# Minibinder mutations at the interface with a Mucor YCII-related protein

The target is a YCII-related domain-containing protein from Mucor.

Target sequence: MTDKHHFMVVLHDYTDSGALDRRLSVRDKHLQGALKAESEGNLLVGGAILDNHESSKMKGSVLLLAAKSIEEIDDMIIQDPYYKAKVWEKWEVYPIKW

Starting binder sequence: NKMKMELVEEYEFEVEEGGKKARLIGKVYIITYEEFADYTAVNTVYDEDGNFYLRVSRVSPPDEEGPVEKIKEWAREQVKEVLRL

Co-folded model of the target and the binder:
């Protein structure tokens, strides 16, 4: 049985003027999926990356994940409403210890 | 929702930042989807011992020039950020 590893994913939103509206339009669906992943032990911590704390405009996401492989992470991202609605443009994955 | 992932390049590279060096192997993939025109370029980076170092991914429209070159450069940029830590 393969043990899960921990990863940090930093995701960056598209920078066009419509990107924030697209994010807001599907945020409830995204949060539903995040709650499910958390309950299954796959999402440890999730949050929005902001431009700053004053305006609090969301421009990305940070995820701490437990997964058996990088491929599971790819699948989670591609299935996310933020991917499908063209909110997330690019992301990095790092090995971490939690 | 069918996804196809193709390895298009494997390459060695070296990054130097702030007096630190890393020698790395990148494996570049293109991911295409049946239902979307955009594709995703991915670069999985390993250290010289074969251990996972980092992965970078970027969505590209179908007409974008140089998706492989762009994901290779972004991987280099993120390795520099790691070396600064």
């Amino acid at each position: 049985m393969t043990d899960k590893h921990h990863f940090m994913v930093v995701l960056h939103d598209y920078t066009d003027s419509g990107a924030l509206d697209r994010r807001l339009s599907v945020r409830d669906k995204h949060l539903q999926g995040a709650l499910k992943a958390e309950s299954e032990g796959n999402l440890l911590v999730g949050g929005a990356i902001l431009d700053n704390h004053e305006s609090s405009k969301m421009k990305g996401s940070v995820l701490l994940l437990a997964a058996k492989s990088i491929e599971e992470i790819d699948d989670m991202i591609i299935q996310d409403p933020y991917y499908k609605a063209k909110v997330w443009e690019k992301w990095e994955v790092y090995p971490i210890k939690w | 929702n069918k996804m196809k992932m193709e390895l298009v390049e494997e390459y060695e590279f070296e990054v130097e930042e702030g007096g630190k060096k890393a020698r790395l192997i990148g494996k570049v993939y293109i991911i295409t989807y049946e239902e979307f025109a955009d594709y995703t370029a991915v670069n999985t980076v390993y250290d010289e011992d074969g251990n996972f170092y980092l992965r970078v991914s970027r969505v590209s429209p179908p007409d974008e020039e140089g998706p492989v070159e762009k994901i290779k450069e972004w991987a280099r940029e993120q390795v520099k950020e790691v070396l600064r830590l």

All structures and effects on binding are computed, not measured, and may be mistaken.

## The binder helix and the loop near target Tyr83

The first mutant, W74Y, has a higher predicted affinity than the starting design. Trp74 on the binder helix lies against target Lys90, Trp91 and Glu92. Tyrosine still meets Lys90 and Glu92, and it forms hydrogen bonds to Glu92 and the Trp91 backbone. A smaller ring tipped with a hydroxyl probably suits this polar stretch of target strand better. The mutant becomes the working design.

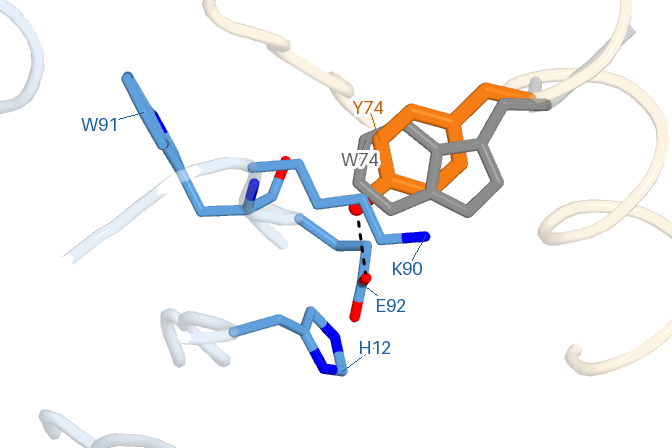
W74Y, with the old side chain in gray, the new one in orange and target His12, Lys90, Trp91 and Glu92 in blue. Only one of the repeated predictions is pictured each time, with dashes for its possible hydrogen bonds; a bond that most other predictions lack is treated as absent in the text.

F36Q leaves predicted binding about the same and is not kept. Phe36, in a binder loop, rests on target Tyr83 and Lys84, whereas glutamine makes a hydrogen bond to Tyr83. The polar contact may roughly repay the lost packing.

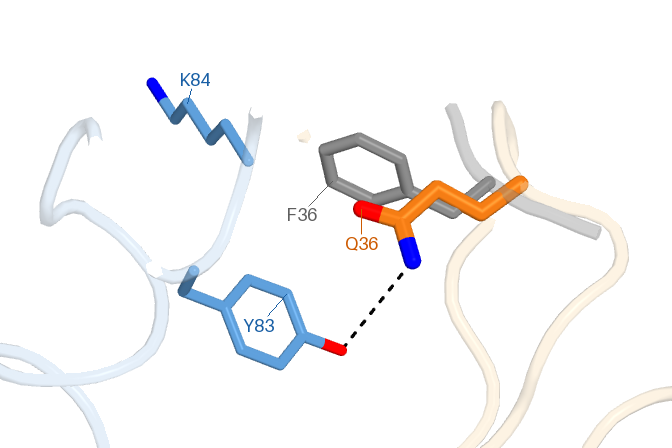
F36Q beside target Tyr83 and Lys84.

With Q78R, predicted affinity is again essentially unchanged. Gln78 on the binder helix touches target Glu92 and hydrogen-bonds to target Tyr94. Arginine keeps the first contact and loses the second, and its positive charge yields no salt bridge with Glu92. The working design retains glutamine.

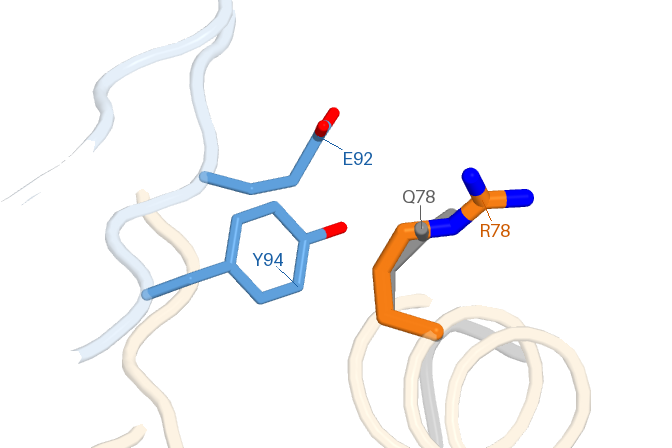
Q78R with target Glu92 and Tyr94.

## The hydrophobic patch and target Lys86

When F52L and R55W are made together, predicted affinity falls sharply. The binder's loop residue Phe52 covers a hydrophobic patch of target Phe7, Ile70, Val93 and Pro95, while leucine finds no stable contact. On the binder's fourth strand, Trp55 takes over that patch and keeps the backbone hydrogen bond to Val93, but it gives up the salt bridge from Arg55 to target Asp74.

The binder also shifts, and its Ser57 and Tyr74 each lose a hydrogen bond to target Trp91. Covering the patch from another position appears to be a poor substitute, although the effects of the two mutations cannot be separated. Both are discarded.

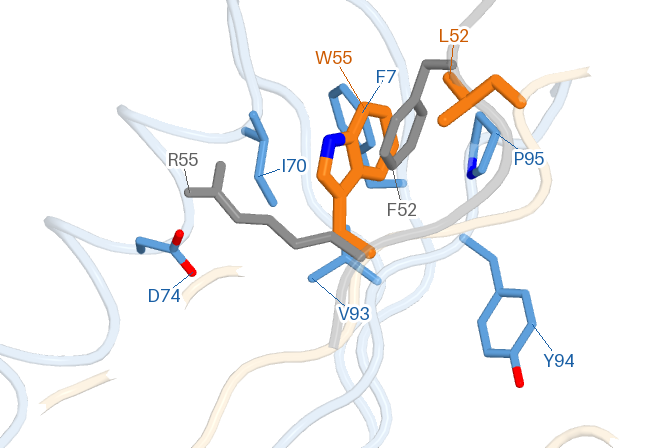
F52L and R55W among target Phe7, Ile70, Asp74, Val93, Tyr94 and Pro95.

The mutant carrying F52E and V82I has much weaker predicted binding and is dropped. It cannot be placed reliably on the target, so its contacts are unknown. In the working design, Phe52 covers the hydrophobic patch and the helix residue Val82 touches target Tyr94. Putting a carboxylate against a nonpolar surface seems a likelier cause than the conservative change to isoleucine, but neither mutation is tested alone.

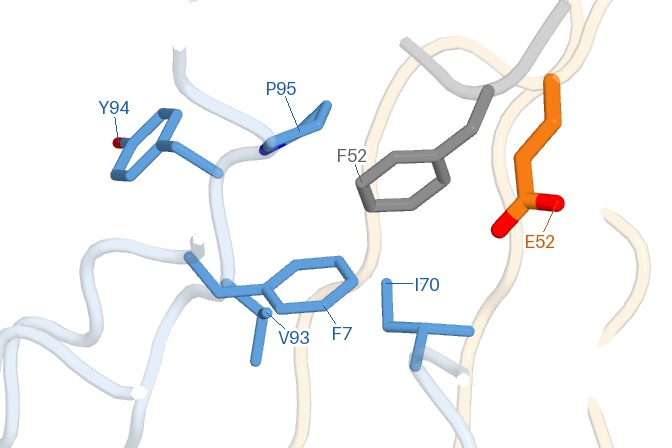
The F52E site with target Phe7, Ile70, Val93, Tyr94 and Pro95.

D38L causes a large fall in predicted affinity. Asp38, in a binder loop, forms a salt bridge with target Lys86, which the similarly shaped but uncharged leucine cannot make. The mutant has no dependable modelled arrangement on the target, so the importance of this charge pair is inferred from the old contact. The binder keeps Asp38.

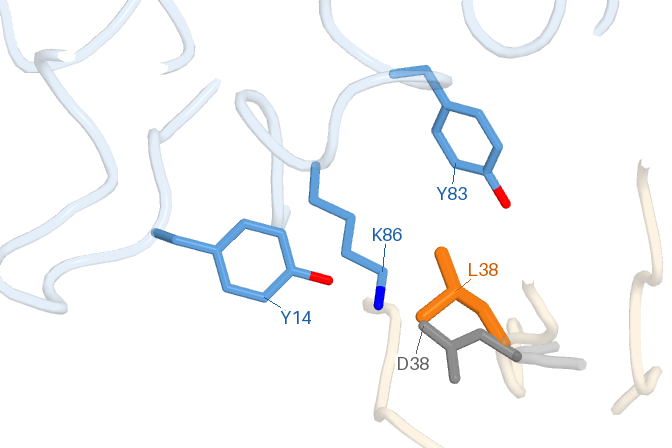
The D38L site with target Tyr14, Tyr83 and Lys86.

## The paired strands and their flanks

Combining R55Q with R58E makes predicted binding stronger. Both positions lie on the binder's fourth strand, which pairs backbone to backbone with the target strand running through Glu89, Trp91 and Val93. Binder Gln55 replaces the salt bridge to target Asp74 with a hydrogen bond, preserves the contact with target Ile70 and the backbone pairing, and adds packing against Val93. Binder Glu58 lies against target Lys90, as the arginine does, but brings a like charge near Glu89. Next to it, binder Val59 gains a contact with target Tyr14.

The benefit could come from a closer fit at position 55, from removing a positive charge beside Lys90, or from both. The two mutations join W74Y in the working design.

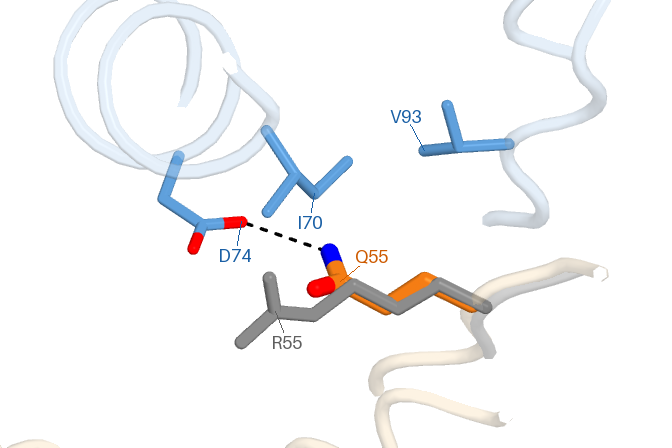
R55Q with target Ile70, Asp74 and Val93.

Y33S with Y74F has no clear effect on predicted affinity. The binder's loop residue Tyr33 sits against target Ile78 and Tyr83 and hydrogen-bonds to target Gln79, and serine maintains none of these contacts. Binder Phe74 still meets target Lys90 and Glu92 but lacks the hydroxyl that bonds to Glu92. New packing of binder Thr40 against Tyr83 may compensate in part, though the contacts do not fully explain why the losses cost so little. Neither mutation is adopted.

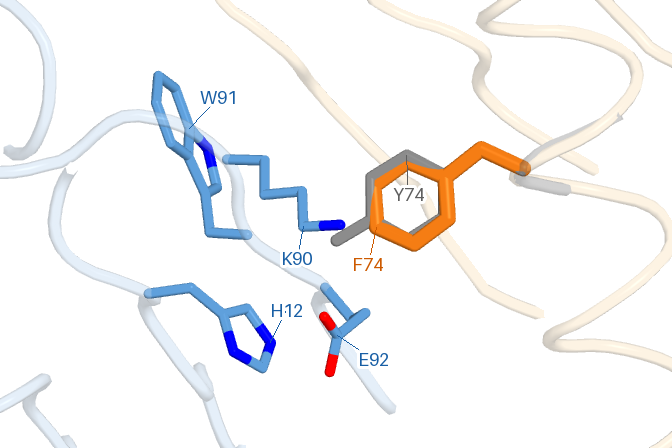
Y74F beside target His12, Lys90, Trp91 and Glu92.

Predicted binding is weaker for the mutant with F36V and S57F. Binder Phe36 now touches target Tyr83 and Lys86 in the working design, and the shorter valine holds neither contact. In the middle of the binder's pairing strand, Phe57 keeps the backbone bond and packing with target Trp91 and reaches target Asp74, but it loses serine's additional hydrogen bond to Trp91. Binder Thr40 also loses contact with Trp91. The bulky ring may disturb the fit around this tryptophan, although the valine could contribute too. The pair is set aside.

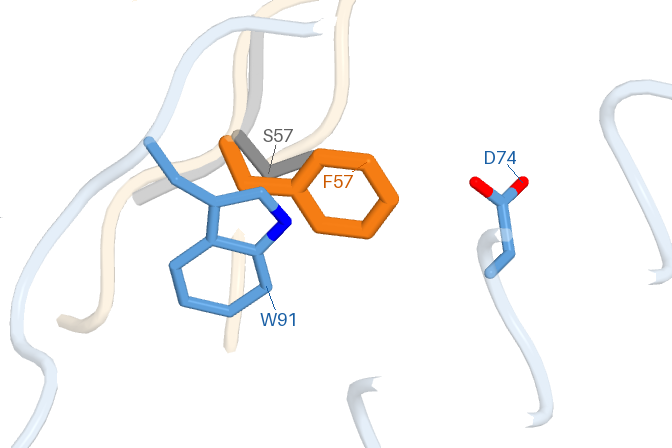
S57F with target Asp74 and Trp91.

Y33G together with S57T lowers predicted affinity greatly. Glycine removes the contacts of binder Tyr33 and may loosen its loop. Binder Thr57 stays paired with target Trp91, but its side chain hydrogen-bonds to target Asp74 instead. Elsewhere, binder Thr40 comes away from Trp91 and binder Phe52 from target Phe7 and Val93, while the binder's N-terminus picks up contacts with target Gln79 and Lys84.

Because the earlier mutant containing Y33S tolerates the loss of the ring, glycine's flexibility or threonine's extra branch is a more plausible cause. Neither is isolated, and neither mutation is carried forward.

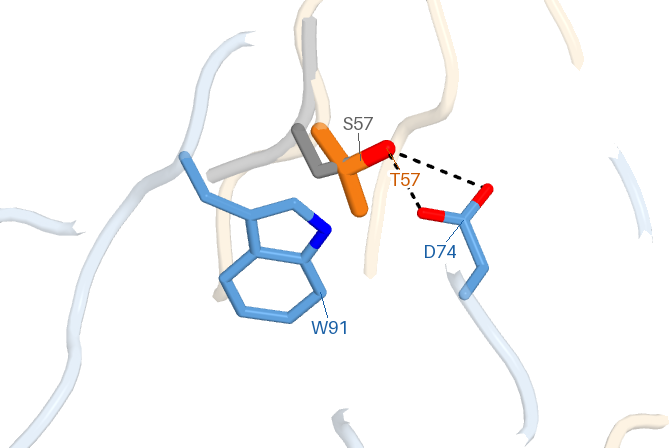
S57T with target Asp74 and Trp91.

## Around target Tyr83, Lys86 and Glu89

Predicted affinity holds steady with F36M. Methionine in this binder loop keeps the contact with target Tyr83 and gives up the one with target Lys86. Taken with F36Q, this suggests that the position does not need an aromatic ring. The working design is unchanged.

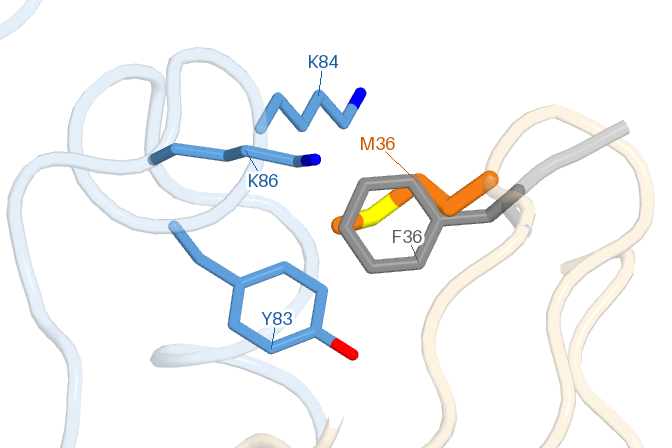
F36M near target Tyr83, Lys84 and Lys86.

Y33F is likewise neutral for predicted binding and is not retained. The binder's ring still lies against target Ile78 and Tyr83, and only the hydrogen bond to target Gln79 disappears. That bond apparently adds little, as is common where water can serve as an alternative partner.

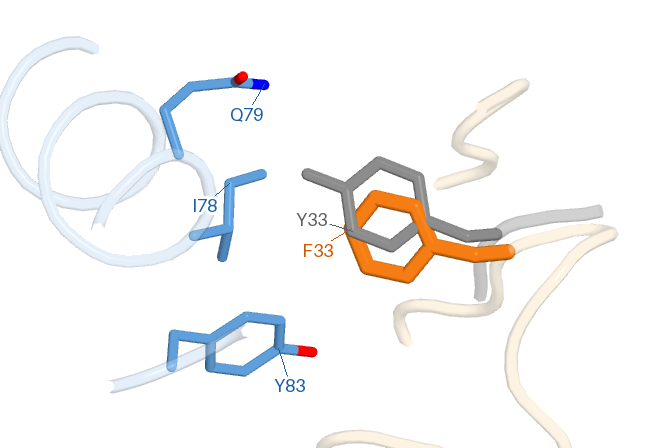
Y33F with target Ile78, Gln79 and Tyr83.

E58A makes no appreciable difference to predicted affinity. Alanine on the binder strand still touches target Lys90 and removes the like charge near target Glu89. Relief of that repulsion may offset a lost attraction to the lysine, or the charge may matter little. Glutamate stays, but the earlier gain from R55Q and R58E does not seem to require it.

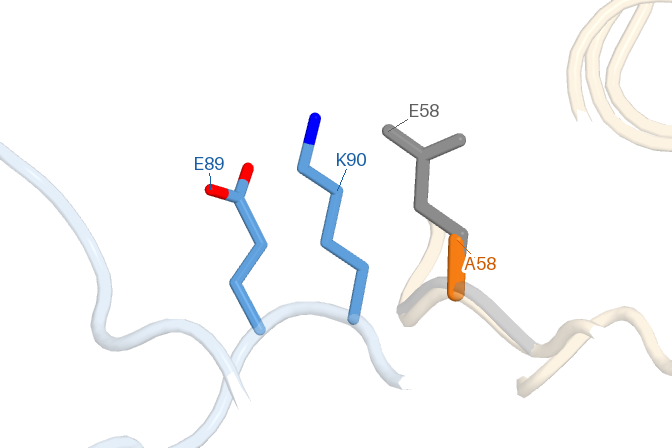
E58A beside target Glu89 and Lys90.

With D38Q, predicted binding is far weaker. Glutamine touches target Lys86 and hydrogen-bonds to the backbone of target Tyr83, but the salt bridge is gone. Binder Ile31 and Tyr33 gain packing on the target helix, while binder Phe52 loses target Val93, binder Val59 loses target Tyr14, and binder Ser57 loses a hydrogen bond to target Trp91. Since a polar and a nonpolar replacement both fare badly, the negative charge of Asp38 probably helps to seat the whole binder. The mutation is rejected.

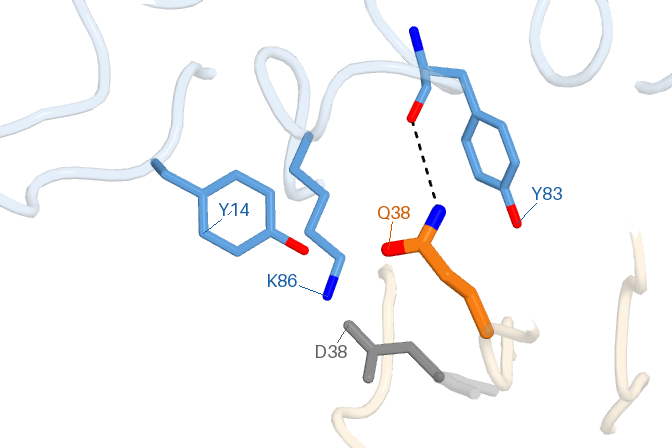
D38Q with target Tyr14, Tyr83 and Lys86.

## The edges of the interface

The M5H mutant roughly matches the working design in predicted affinity and is not kept. Met5, on the binder's first strand, only grazes target Asp74, and histidine does the same. The position seems too peripheral for this change to matter.

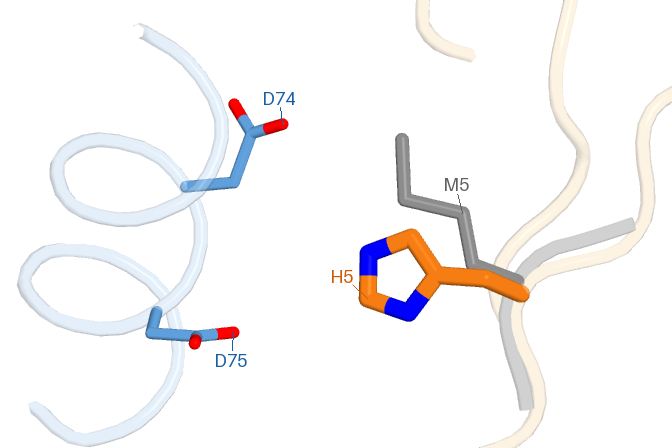
M5H near target Asp74 and Asp75.

Pairing Y33V with V59W leaves predicted binding much as it is. Val59 on the binder's pairing strand contacts target Tyr14, Tyr83, Glu89 and Trp91. Tryptophan trades Trp91 for target Lys86, keeps the backbone pairing with Glu89 and adds hydrogen bonds to the target backbone at Tyr83 and Trp88. However, binder Val33 merely brushes Tyr83, binder Phe36 leaves that ring, and binder Ser57 loses a hydrogen bond to Trp91. Gains and losses may cancel, and neither mutation is taken up.

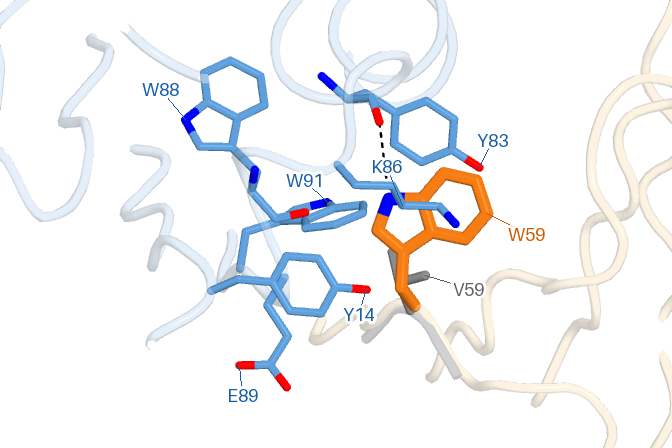
V59W among target Tyr14, Tyr83, Lys86, Trp88, Glu89 and Trp91.

M5Q and Q78I together produce no real change in predicted affinity. Binder Gln5 remains at the fringe of target Asp74. On the binder helix, Ile78 keeps the contact with target Glu92 and replaces the hydrogen bond to target Tyr94 with packing, while binder Leu54 loses contact with that tyrosine. This looks like an even exchange, and the working design stands.

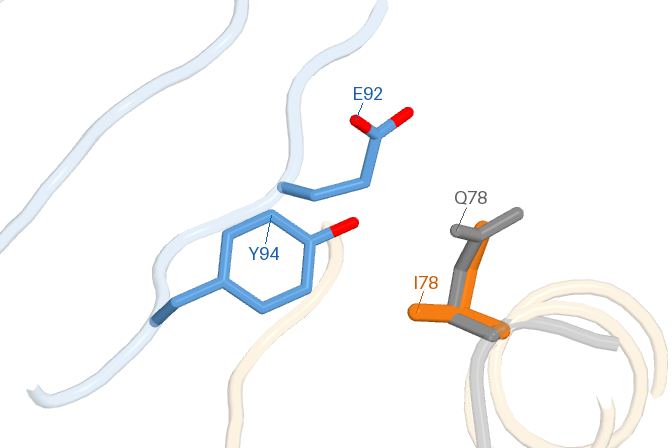
Q78I with target Glu92 and Tyr94.

For E58M, predicted binding stays level, and the mutation is not adopted. Like alanine, methionine on the binder strand lies against target Lys90 without placing a negative charge near target Glu89. Side chains of quite different length and polarity thus appear to serve equally here.

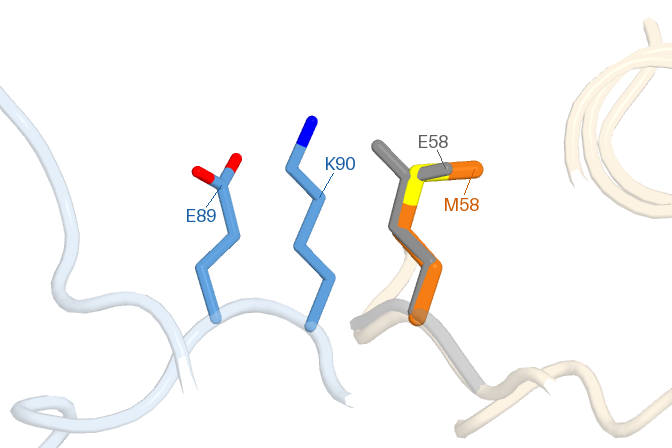
E58M beside target Glu89 and Lys90.

## The whole interface

The best design carries W74Y, R55Q and R58E. Its predicted binding is far stronger than that of the starting design, and its interface is modelled with confidence.

Final binder sequence: NKMKMELVEEYEFEVEEGGKKARLIGKVYIITYEEFADYTAVNTVYDEDGNFYLQVSEVSPPDEEGPVEKIKEYAREQVKEVLRL

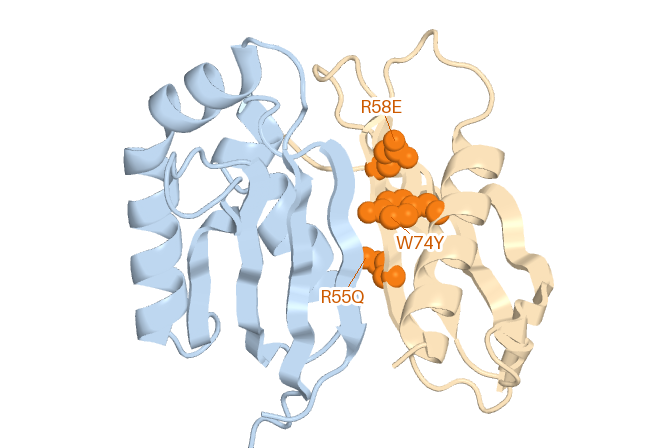
The final complex, with the target in pale blue, the binder in pale orange and the side chains introduced by W74Y, R55Q and R58E as orange spheres.

The predictions favor a binder strand that pairs through positions 55, 57 and 59 with target Val93, Trp91 and Glu89, supported by an anchor near each end. One anchor is an aspartate at binder position 38, facing target Lys86. The other appears to be a phenylalanine at binder position 52, covering target Phe7, Ile70, Val93 and Pro95, though its evidence comes only from double mutants.

Between the anchors, the favored binder has glutamine at 55 beside target Asp74, a small serine at 57 against target Trp91, and a hydrophobic residue at 59. Glutamate, alanine and methionine all serve at 58. On the binder helix, tyrosine is preferred to tryptophan at 74, and the tolerance of phenylalanine in a double mutant suggests that ring size may matter more than the hydroxyl. Binder positions 5, 33, 36 and 78 accept varied side chains without a predicted gain.

The predictions argue most directly against removing the charge at binder position 38. From paired mutations, they also disfavor leucine or glutamate at 52, tryptophan at 55, branched or bulky residues at 57, and possibly glycine at 33 or valine at 36. New local contacts seem to bring little when they come at the expense of the anchors or the fit around target Trp91.